# Side-chain changes in a minibinder against ureidoglycolate lyase/seryl-tRNA synthetase

The target was ureidoglycolate lyase/seryl-tRNA synthetase, possibly a single domain of it.

Target sequence: MSKAIDYLNPGLPRGLRRVTMPVVDATPATLAGYGKLVADPAECEVEIVPWPATGKRPIDPGTGDEGGTTEGVFVSEWRGDILYGSNEAVGGHYVLAYATDPQDAREDATHRPDRMLLWHANYHPDGGQLFFPLDNKPFYVPLSLPGDDITPEKFVCFRFDGRQGLYIHPNIWHEGVFTLEGTQRFFDKQGAVHARVSVEFAAEFGCLLEAPVVNRPAQ

Starting binder: MEIIFGPPEPASDDPEVQEEQIRRIKEKGEKALEEFKKEVMKDDPDFKYKVEVKKRNGRLSLMLRLSRKLSGDELRELFDLLDEYQSQ

Folding the sequences together gives this model.
Amino acid sequence: MSKAIDYLNPGLPRGLRRVTMPVVDATPATLAGYGKLVADPAECEVEIVPWPATGKRPIDPGTGDEGGTTEGVFVSEWRGDILYGSNEAVGGHYVLAYATDPQDAREDATHRPDRMLLWHANYHPDGGQLFFPLDNKPFYVPLSLPGDDITPEKFVCFRFDGRQGLYIHPNIWHEGVFTLEGTQRFFDKQGAVHARVSVEFAAEFGCLLEAPVVNRPAQ
Amino acid sequence: MEIIFGPPEPASDDPEVQEEQIRRIKEKGEKALEEFKKEVMKDDPDFKYKVEVKKRNGRLSLMLRLSRKLSGDELRELFDLLDEYQSQ
């Protein structure tokens, strides 16, 4: 049995190299192939793939089942140097990013984060996922096109202005939604037991992904 | 539409205390949904909802069943109200 991923304490070594993601404004053109901008969540249908093909990467243990969607609220929250994500509808609680070397990251830090360091991403072969911002603030979503041959350099960080949401197609690599500061809530619609295929950048590639946190659109 | 909402609250292992937790969480959720129906959904007299409390992984949260899908603005209003009442 493979070791389960510890999403709250991933055990990241000090001094990992950083692979900087390009930051791109989310538009219908830039998102093509990744997903769609969503102005009206009521009109967004989540794709469900009941019998997905098995790829070269294993499905994470205890994930993946037939049927349904679950609606909930994803909360993206900075606590000092650590960005947390949670959604009670699916029982998810995890570290999304760090503002500094994970060994130095502190929940009681008082400065505003100026970067995000990602350690994990995943895709869902059995369905898509909708995130719709409830607080109208900018946010980031790192994404990569499908493929079990994923590498850190294939990721693009998309910047959203907070007016529209994001629908992510099945098989697109992602790790949730990243508030740039404070706390944001997102309406989160996904499969009821979402199959998950993971990559851990530190363990597989000796790195973390980096995106700068900016208050203005990246151009 | 079926929504599960926090913030989660650790469930007491004392059954009588847990029943009081559930009643309080449900009452606050029902107040939020009453205000939501009156103020936000007033042009939809057929709008219906149910509020339940779910226990999952030792934590308590709301489960909301709504008779239809909500627009982005309606979702924002709903969750603002839910947060307001649950924080009281």

All structures and binding effects described here came from computational prediction, not laboratory measurement.

## Step 1: Ile3Gln and Ser71Val

The binder bearing Ile3Gln and Ser71Val was predicted to bind far worse than the starting design, which remained the running best. Ile3, in the binder's first strand, had rested against target Glu71 and Phe187, while loop residue Ser71 grazed target Asp40, Pro41 and Ala42. The variant could not be placed reliably. A polar amide may have suited the aromatic neighbour poorly, but either change could have been responsible.

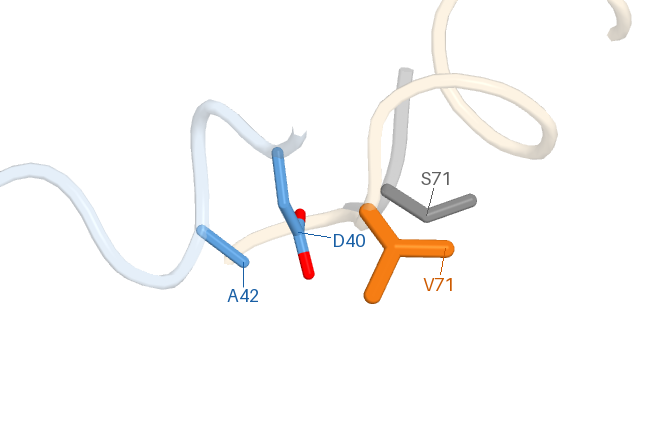
Ser71Val near target Asp40 and Ala42, with the old side chain gray, the new one orange and target residues blue. In every panel, a dashed line is a polar contact in that particular model; the discussion ignores those that don't recur across predictions.

## Step 2: Leu70Phe and Phe79Trp

The Leu70Phe and Phe79Trp variant was expected to bind much more weakly than the running best and was dropped. Binder loop position 70 stayed at the interface's fringe. In the second helix, tryptophan kept Phe79's packing with target Val73 and Leu134, but leaned on target Arg185 where the binder backbone had previously hydrogen-bonded to it. Either larger side chain may have fitted awkwardly.

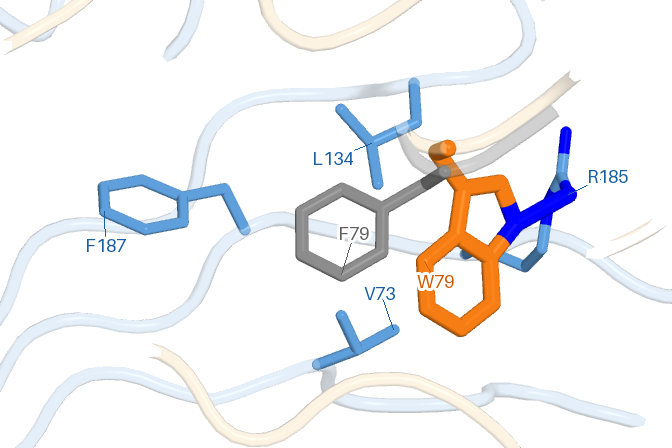
Phe79Trp with target Val73, Leu134, Arg185 and Phe187.

## Step 3: Ile3Leu and Leu75Met

Predicted affinity went down with Ile3Leu and Leu75Met, so neither was kept. Binder Leu3 retained isoleucine's partners, and second-helix Met75 added target Leu134 to leucine's contacts with target Pro41 and Phe187. Binder Arg56 lost its packing with target Val90. Both changes preserved hydrophobicity, suggesting that shape or flexibility also mattered.

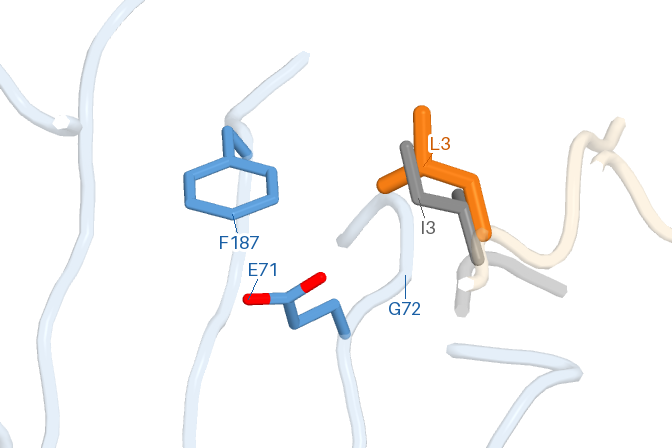
Ile3Leu beside target Glu71, Gly72 and Phe187.

## Step 4: Lys69Arg and Gly72Trp

Following Lys69Arg and Gly72Trp, the modelled complex showed severely impaired binding, and the running best stood. Binder loop residue Lys69 had touched target Ala42 and formed a salt bridge with target Glu45. Gly72, in the binder's second helix, had skimmed target Asp40, Pro41 and Phe132. Tryptophan may have lacked room there, although no dependable arrangement emerged to confirm this.

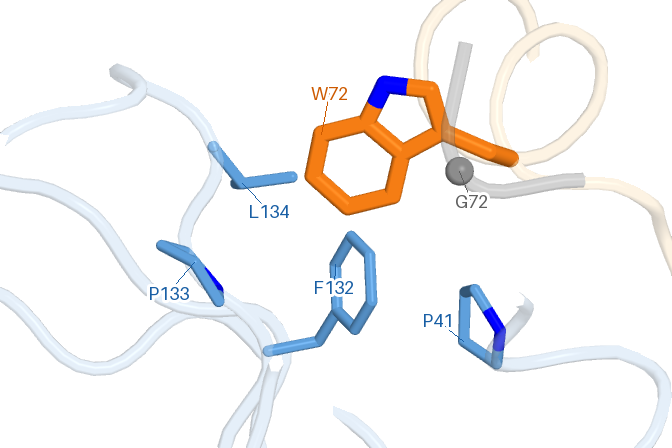
Gly72Trp with target Pro41, Phe132, Pro133 and Leu134.

## Step 5: Met1Trp and Asp80Glu

For predicted binding, Met1Trp with Asp80Glu was strongly detrimental and was discarded. Binder Met1 had lain against target Glu71 and Phe187, and second-helix Asp80 had paired with target Arg185. Neither replacement held a steady contact. The backbone hydrogen bond between binder Ile4 and target Glu71 also vanished, along with binder Ile3's packing, suggesting that the first strand had slipped.

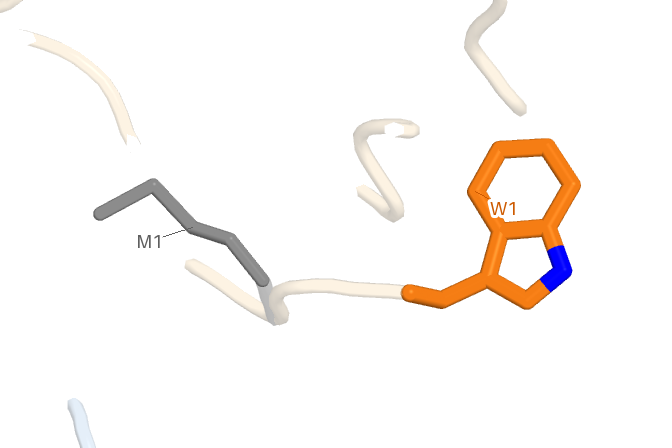
Met1Trp, with the old binder laid onto the new pose.

## Step 6: Glu2Tyr and Asp83Glu

Put simply, Glu2Tyr and Asp83Glu made the binder stick less tightly in the prediction, and both were set aside. Binder position 2 still only brushed target Glu71. Second-helix Glu83 preserved the salt bridge to target Arg185 and added packing against it, while binder Ile3 lost contact with target Glu71. Extra contact in one place did not ensure an overall gain.

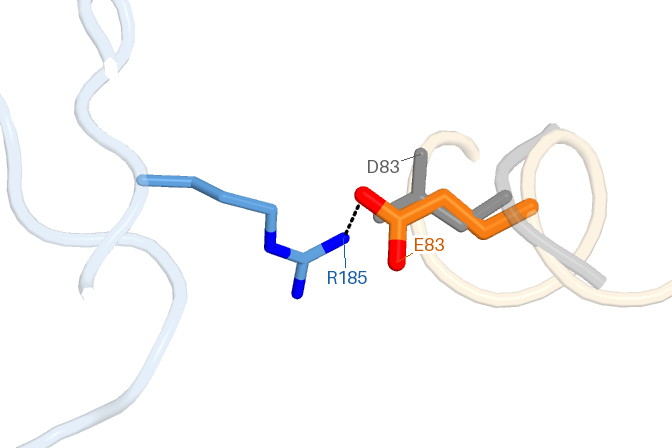
Asp83Glu beside target Arg185.

## Step 7: Lys69Leu and Phe79His

The binder carrying Lys69Leu and Phe79His was computed to hold the target far worse than the running best, which stayed unchanged. No trustworthy placement was found. Leucine could not reproduce lysine's salt bridge with target Glu45, and the more polar histidine was plausibly a poorer partner for target Val73 and Leu134.

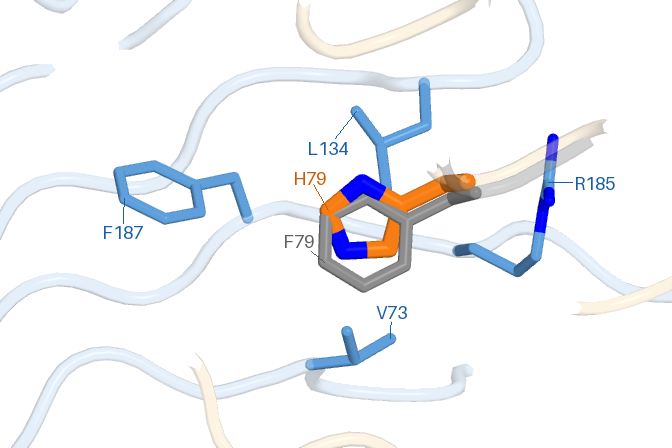
Phe79His with target Val73, Leu134, Arg185 and Phe187.

## Step 8: Gln18Trp and Asp80Asn

The Gln18Trp and Asp80Asn variant was expected to bind more tightly, and it became the running best. Position 18, in the binder's first helix, made no lasting target contact before or after. Binder Asp80 had formed a salt bridge with target Arg185 but sat near the negative target Asp135. Neutral asparagine hydrogen-bonded to that arginine without the repulsion, a plausible benefit that was not tested alone. Binder Ile3 and Phe5 also gained packing with target Gly72 and Val73, respectively.

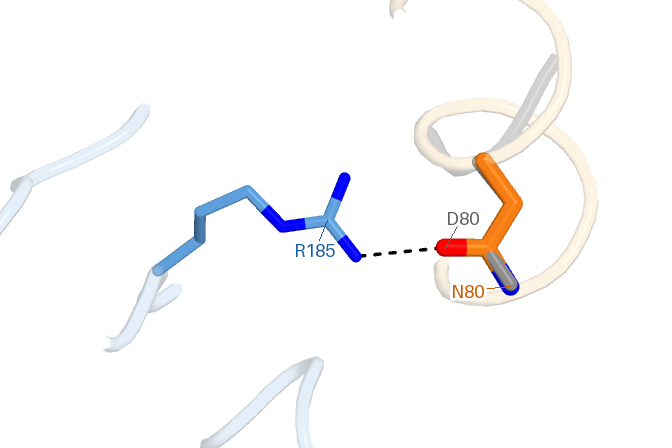
Asp80Asn beside target Arg185.

## Step 9: Ile4Met and Asp83Gln

Predicted affinity fell with Ile4Met and Asp83Gln, which were not adopted. Binder Met4 kept the backbone hydrogen bond to target Glu71 and the packing with target Ala89. Binder Gln83 traded the salt bridge with target Arg185 for a hydrogen bond and packing, and binder Met1 lost touch with target Glu71. Either loss may have contributed.

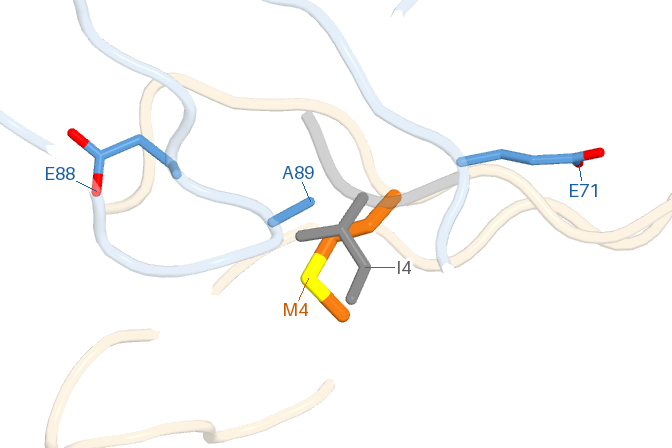
Ile4Met with target Glu71, Glu88 and Ala89.

## Step 10: Lys31Glu and Ser61Val

Following Lys31Glu and Ser61Val, the complex showed improved predicted binding, and both changes joined the running best. First-helix position 31 had no steady target contact, and third-strand position 61 only grazed target Glu88, before and after. Binder Arg59 gained a hydrogen bond and packing with target His93, while binder Asp83 lost its salt bridge. The benefit was probably indirect, perhaps through valine's preference for strands, though neither change was isolated.

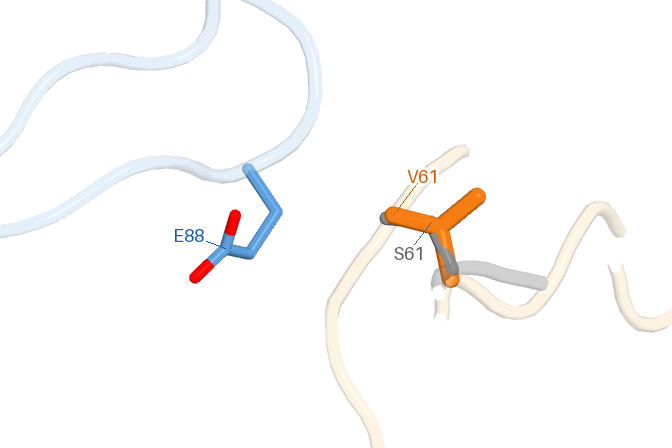
Ser61Val near target Glu88.

## Step 11: Glu2Gln and Gly29Ala

For modelled binding, Glu2Gln with Gly29Ala was roughly neutral, and the running best was retained. Binder position 2 remained in marginal contact with target Glu71, and first-helix position 29 never steadily engaged the target, consistent with so little effect.

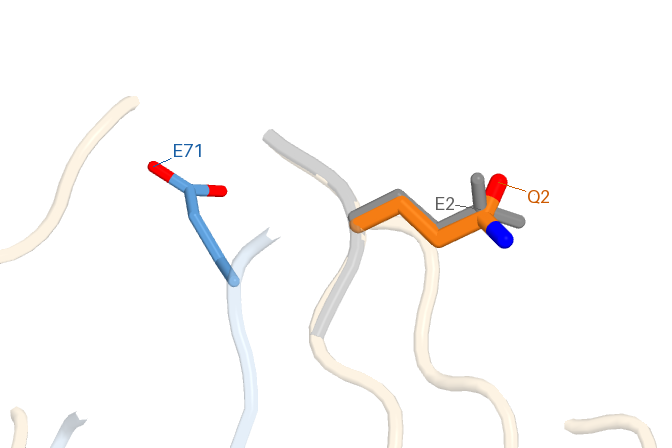
Glu2Gln near target Glu71.

## Step 12: Met63Ile and Phe79Ala

In short, Met63Ile and Phe79Ala loosened the binder's predicted grip and were rejected. Third-strand position 63 had no stable target contact in either form. Binder Ala79 kept the backbone hydrogen bond to target Arg185 but lost the ring's packing with target Val73 and Leu134. Uncovering that hydrophobic patch may have outweighed a new backbone hydrogen bond between binder Ile4 and target Val73.

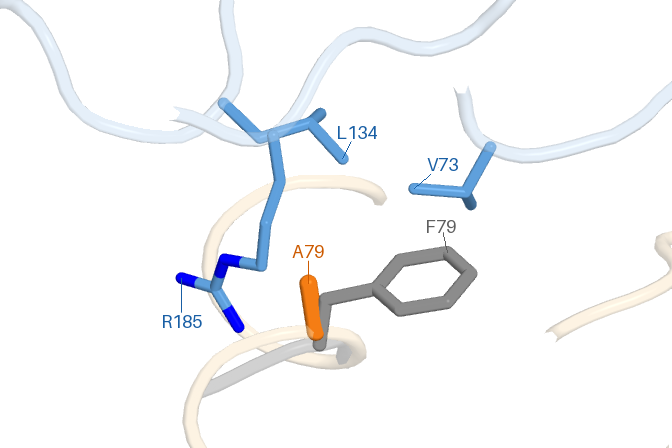
Phe79Ala with target Val73, Leu134 and Arg185.

## Step 13: Glu2Gln and Phe5Val

The binder bearing Glu2Gln and Phe5Val was predicted to stick worse than the running best and was not kept. First-strand Val5 still touched target Val73, binder Gln2 gained a backbone hydrogen bond to target Glu71, and binder Asp83 regained its salt bridge. These contacts did not explain the decline. Because Glu2Gln had been tolerated in step 11, suspicion fell tentatively on the smaller side chain at position 5.

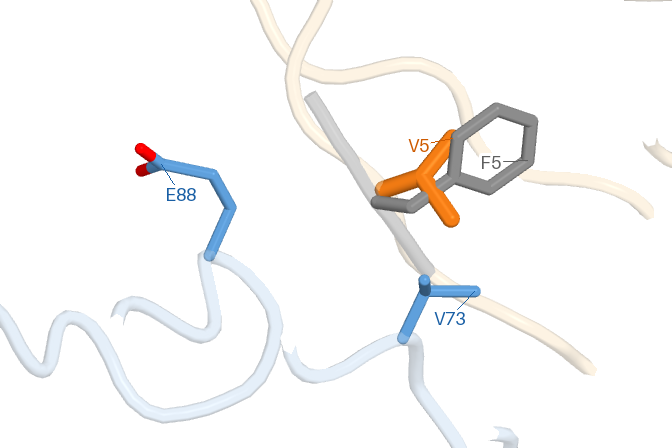
Phe5Val with target Val73 and Glu88.

## Step 14: Ile4Val and Leu75Lys

Compared with the running best, the Ile4Val and Leu75Lys variant was expected to bind far more weakly, and it was abandoned. Its position on the target was uncertain. Valine shortened the side chain that had met target Ala89. Lysine introduced a charge where leucine had nestled against target Pro41 and Phe187, plausibly the costlier change.

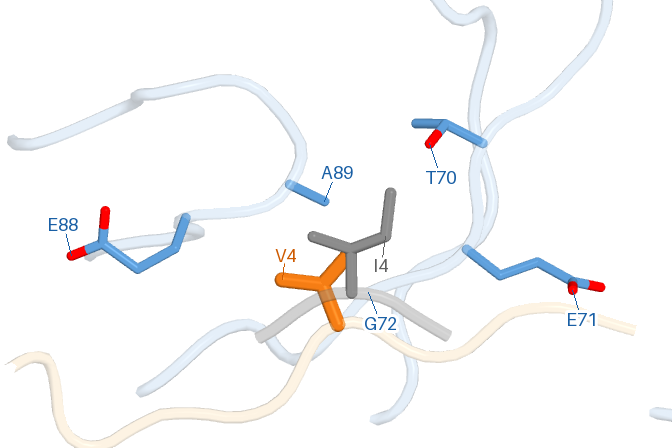
Ile4Val, with the variant laid onto the earlier design's pose, near target Glu71, Glu88 and Ala89.

## Step 15: Leu70Tyr and Asp83Glu

Predicted affinity dropped sharply with Leu70Tyr and Asp83Glu, leaving the running best in place. Binder Tyr70, like leucine, only skirted target Asp40, Pro41 and Ala42, while binder Glu83 made closer contact with target Arg185. Elsewhere, binder Ile3 and Phe5 parted from target Gly72 and Val73, and binder Arg59 lost its salt bridge with target Glu88, suggesting a broader shift in fit.

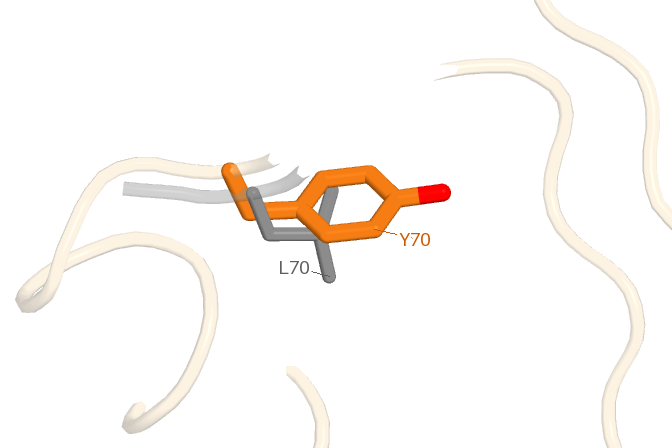
Leu70Tyr in close-up.

## Step 16: Glu2Asp and Arg76Leu

Following Glu2Asp and Arg76Leu, computed binding was greatly impaired, and neither change was carried forward. Binder position 2 stayed peripheral. Second-helix Arg76 had lain against target Phe132, Leu134 and Asn136, hydrogen-bonding to that asparagine and to the backbone of target Pro133, Gly162 and Arg163. Leucine, whose side chain cannot hydrogen-bond, touched only target Leu134. This probably explained much of the loss, although binder Met1 and Ile3 also shed contacts.

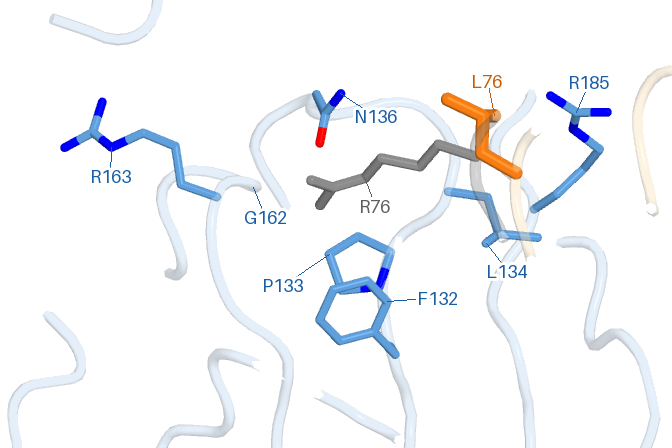
Arg76Leu with target Phe132, Pro133, Leu134, Asn136, Gly162 and Arg163.

## The resulting design

The overall best design carried Gln18Trp, Lys31Glu, Ser61Val and Asp80Asn. It was predicted to bind far better than the start, with a confidently modelled interface.

Final binder: MEIIFGPPEPASDDPEVWEEQIRRIKEKGEEALEEFKKEVMKDDPDFKYKVEVKKRNGRLVLMLRLSRKLSGDELRELFNLLDEYQSQ

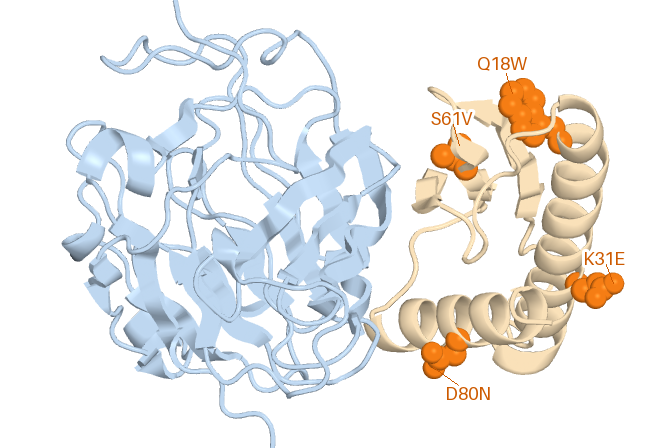
The whole final complex, with the target pale blue, the binder pale orange and side chains that differ from the start as orange spheres.

## What the target wanted from a binder

The predictions favored a hydrophobic first strand, with binder Met1, Ile3 and Phe5 covering target Glu71, Gly72, Val73 and Phe187, and the backbone of binder Ile4 bonded to target Glu71. In the second helix, they favored aliphatic Leu75 against target Pro41 and Phe187, and aromatic Phe79 over target Val73 and Leu134.

Among polar residues, they favored binder Arg76 for its hydrogen-bond network and neutral Asn80 beside target Arg185. Positive binder residues Arg59 and Lys69 complemented target Glu88 and Glu45, whereas a salt bridge from binder position 83 appeared dispensable.

The predictions argued against bulky aromatics at binder positions 1, 70 and 72, polar replacements at 3, 75 and 79, shrinking Phe5, resizing Phe79 and replacing Arg76 with a hydrophobic residue. Because changes always came in pairs, each of these preferences remained an inference.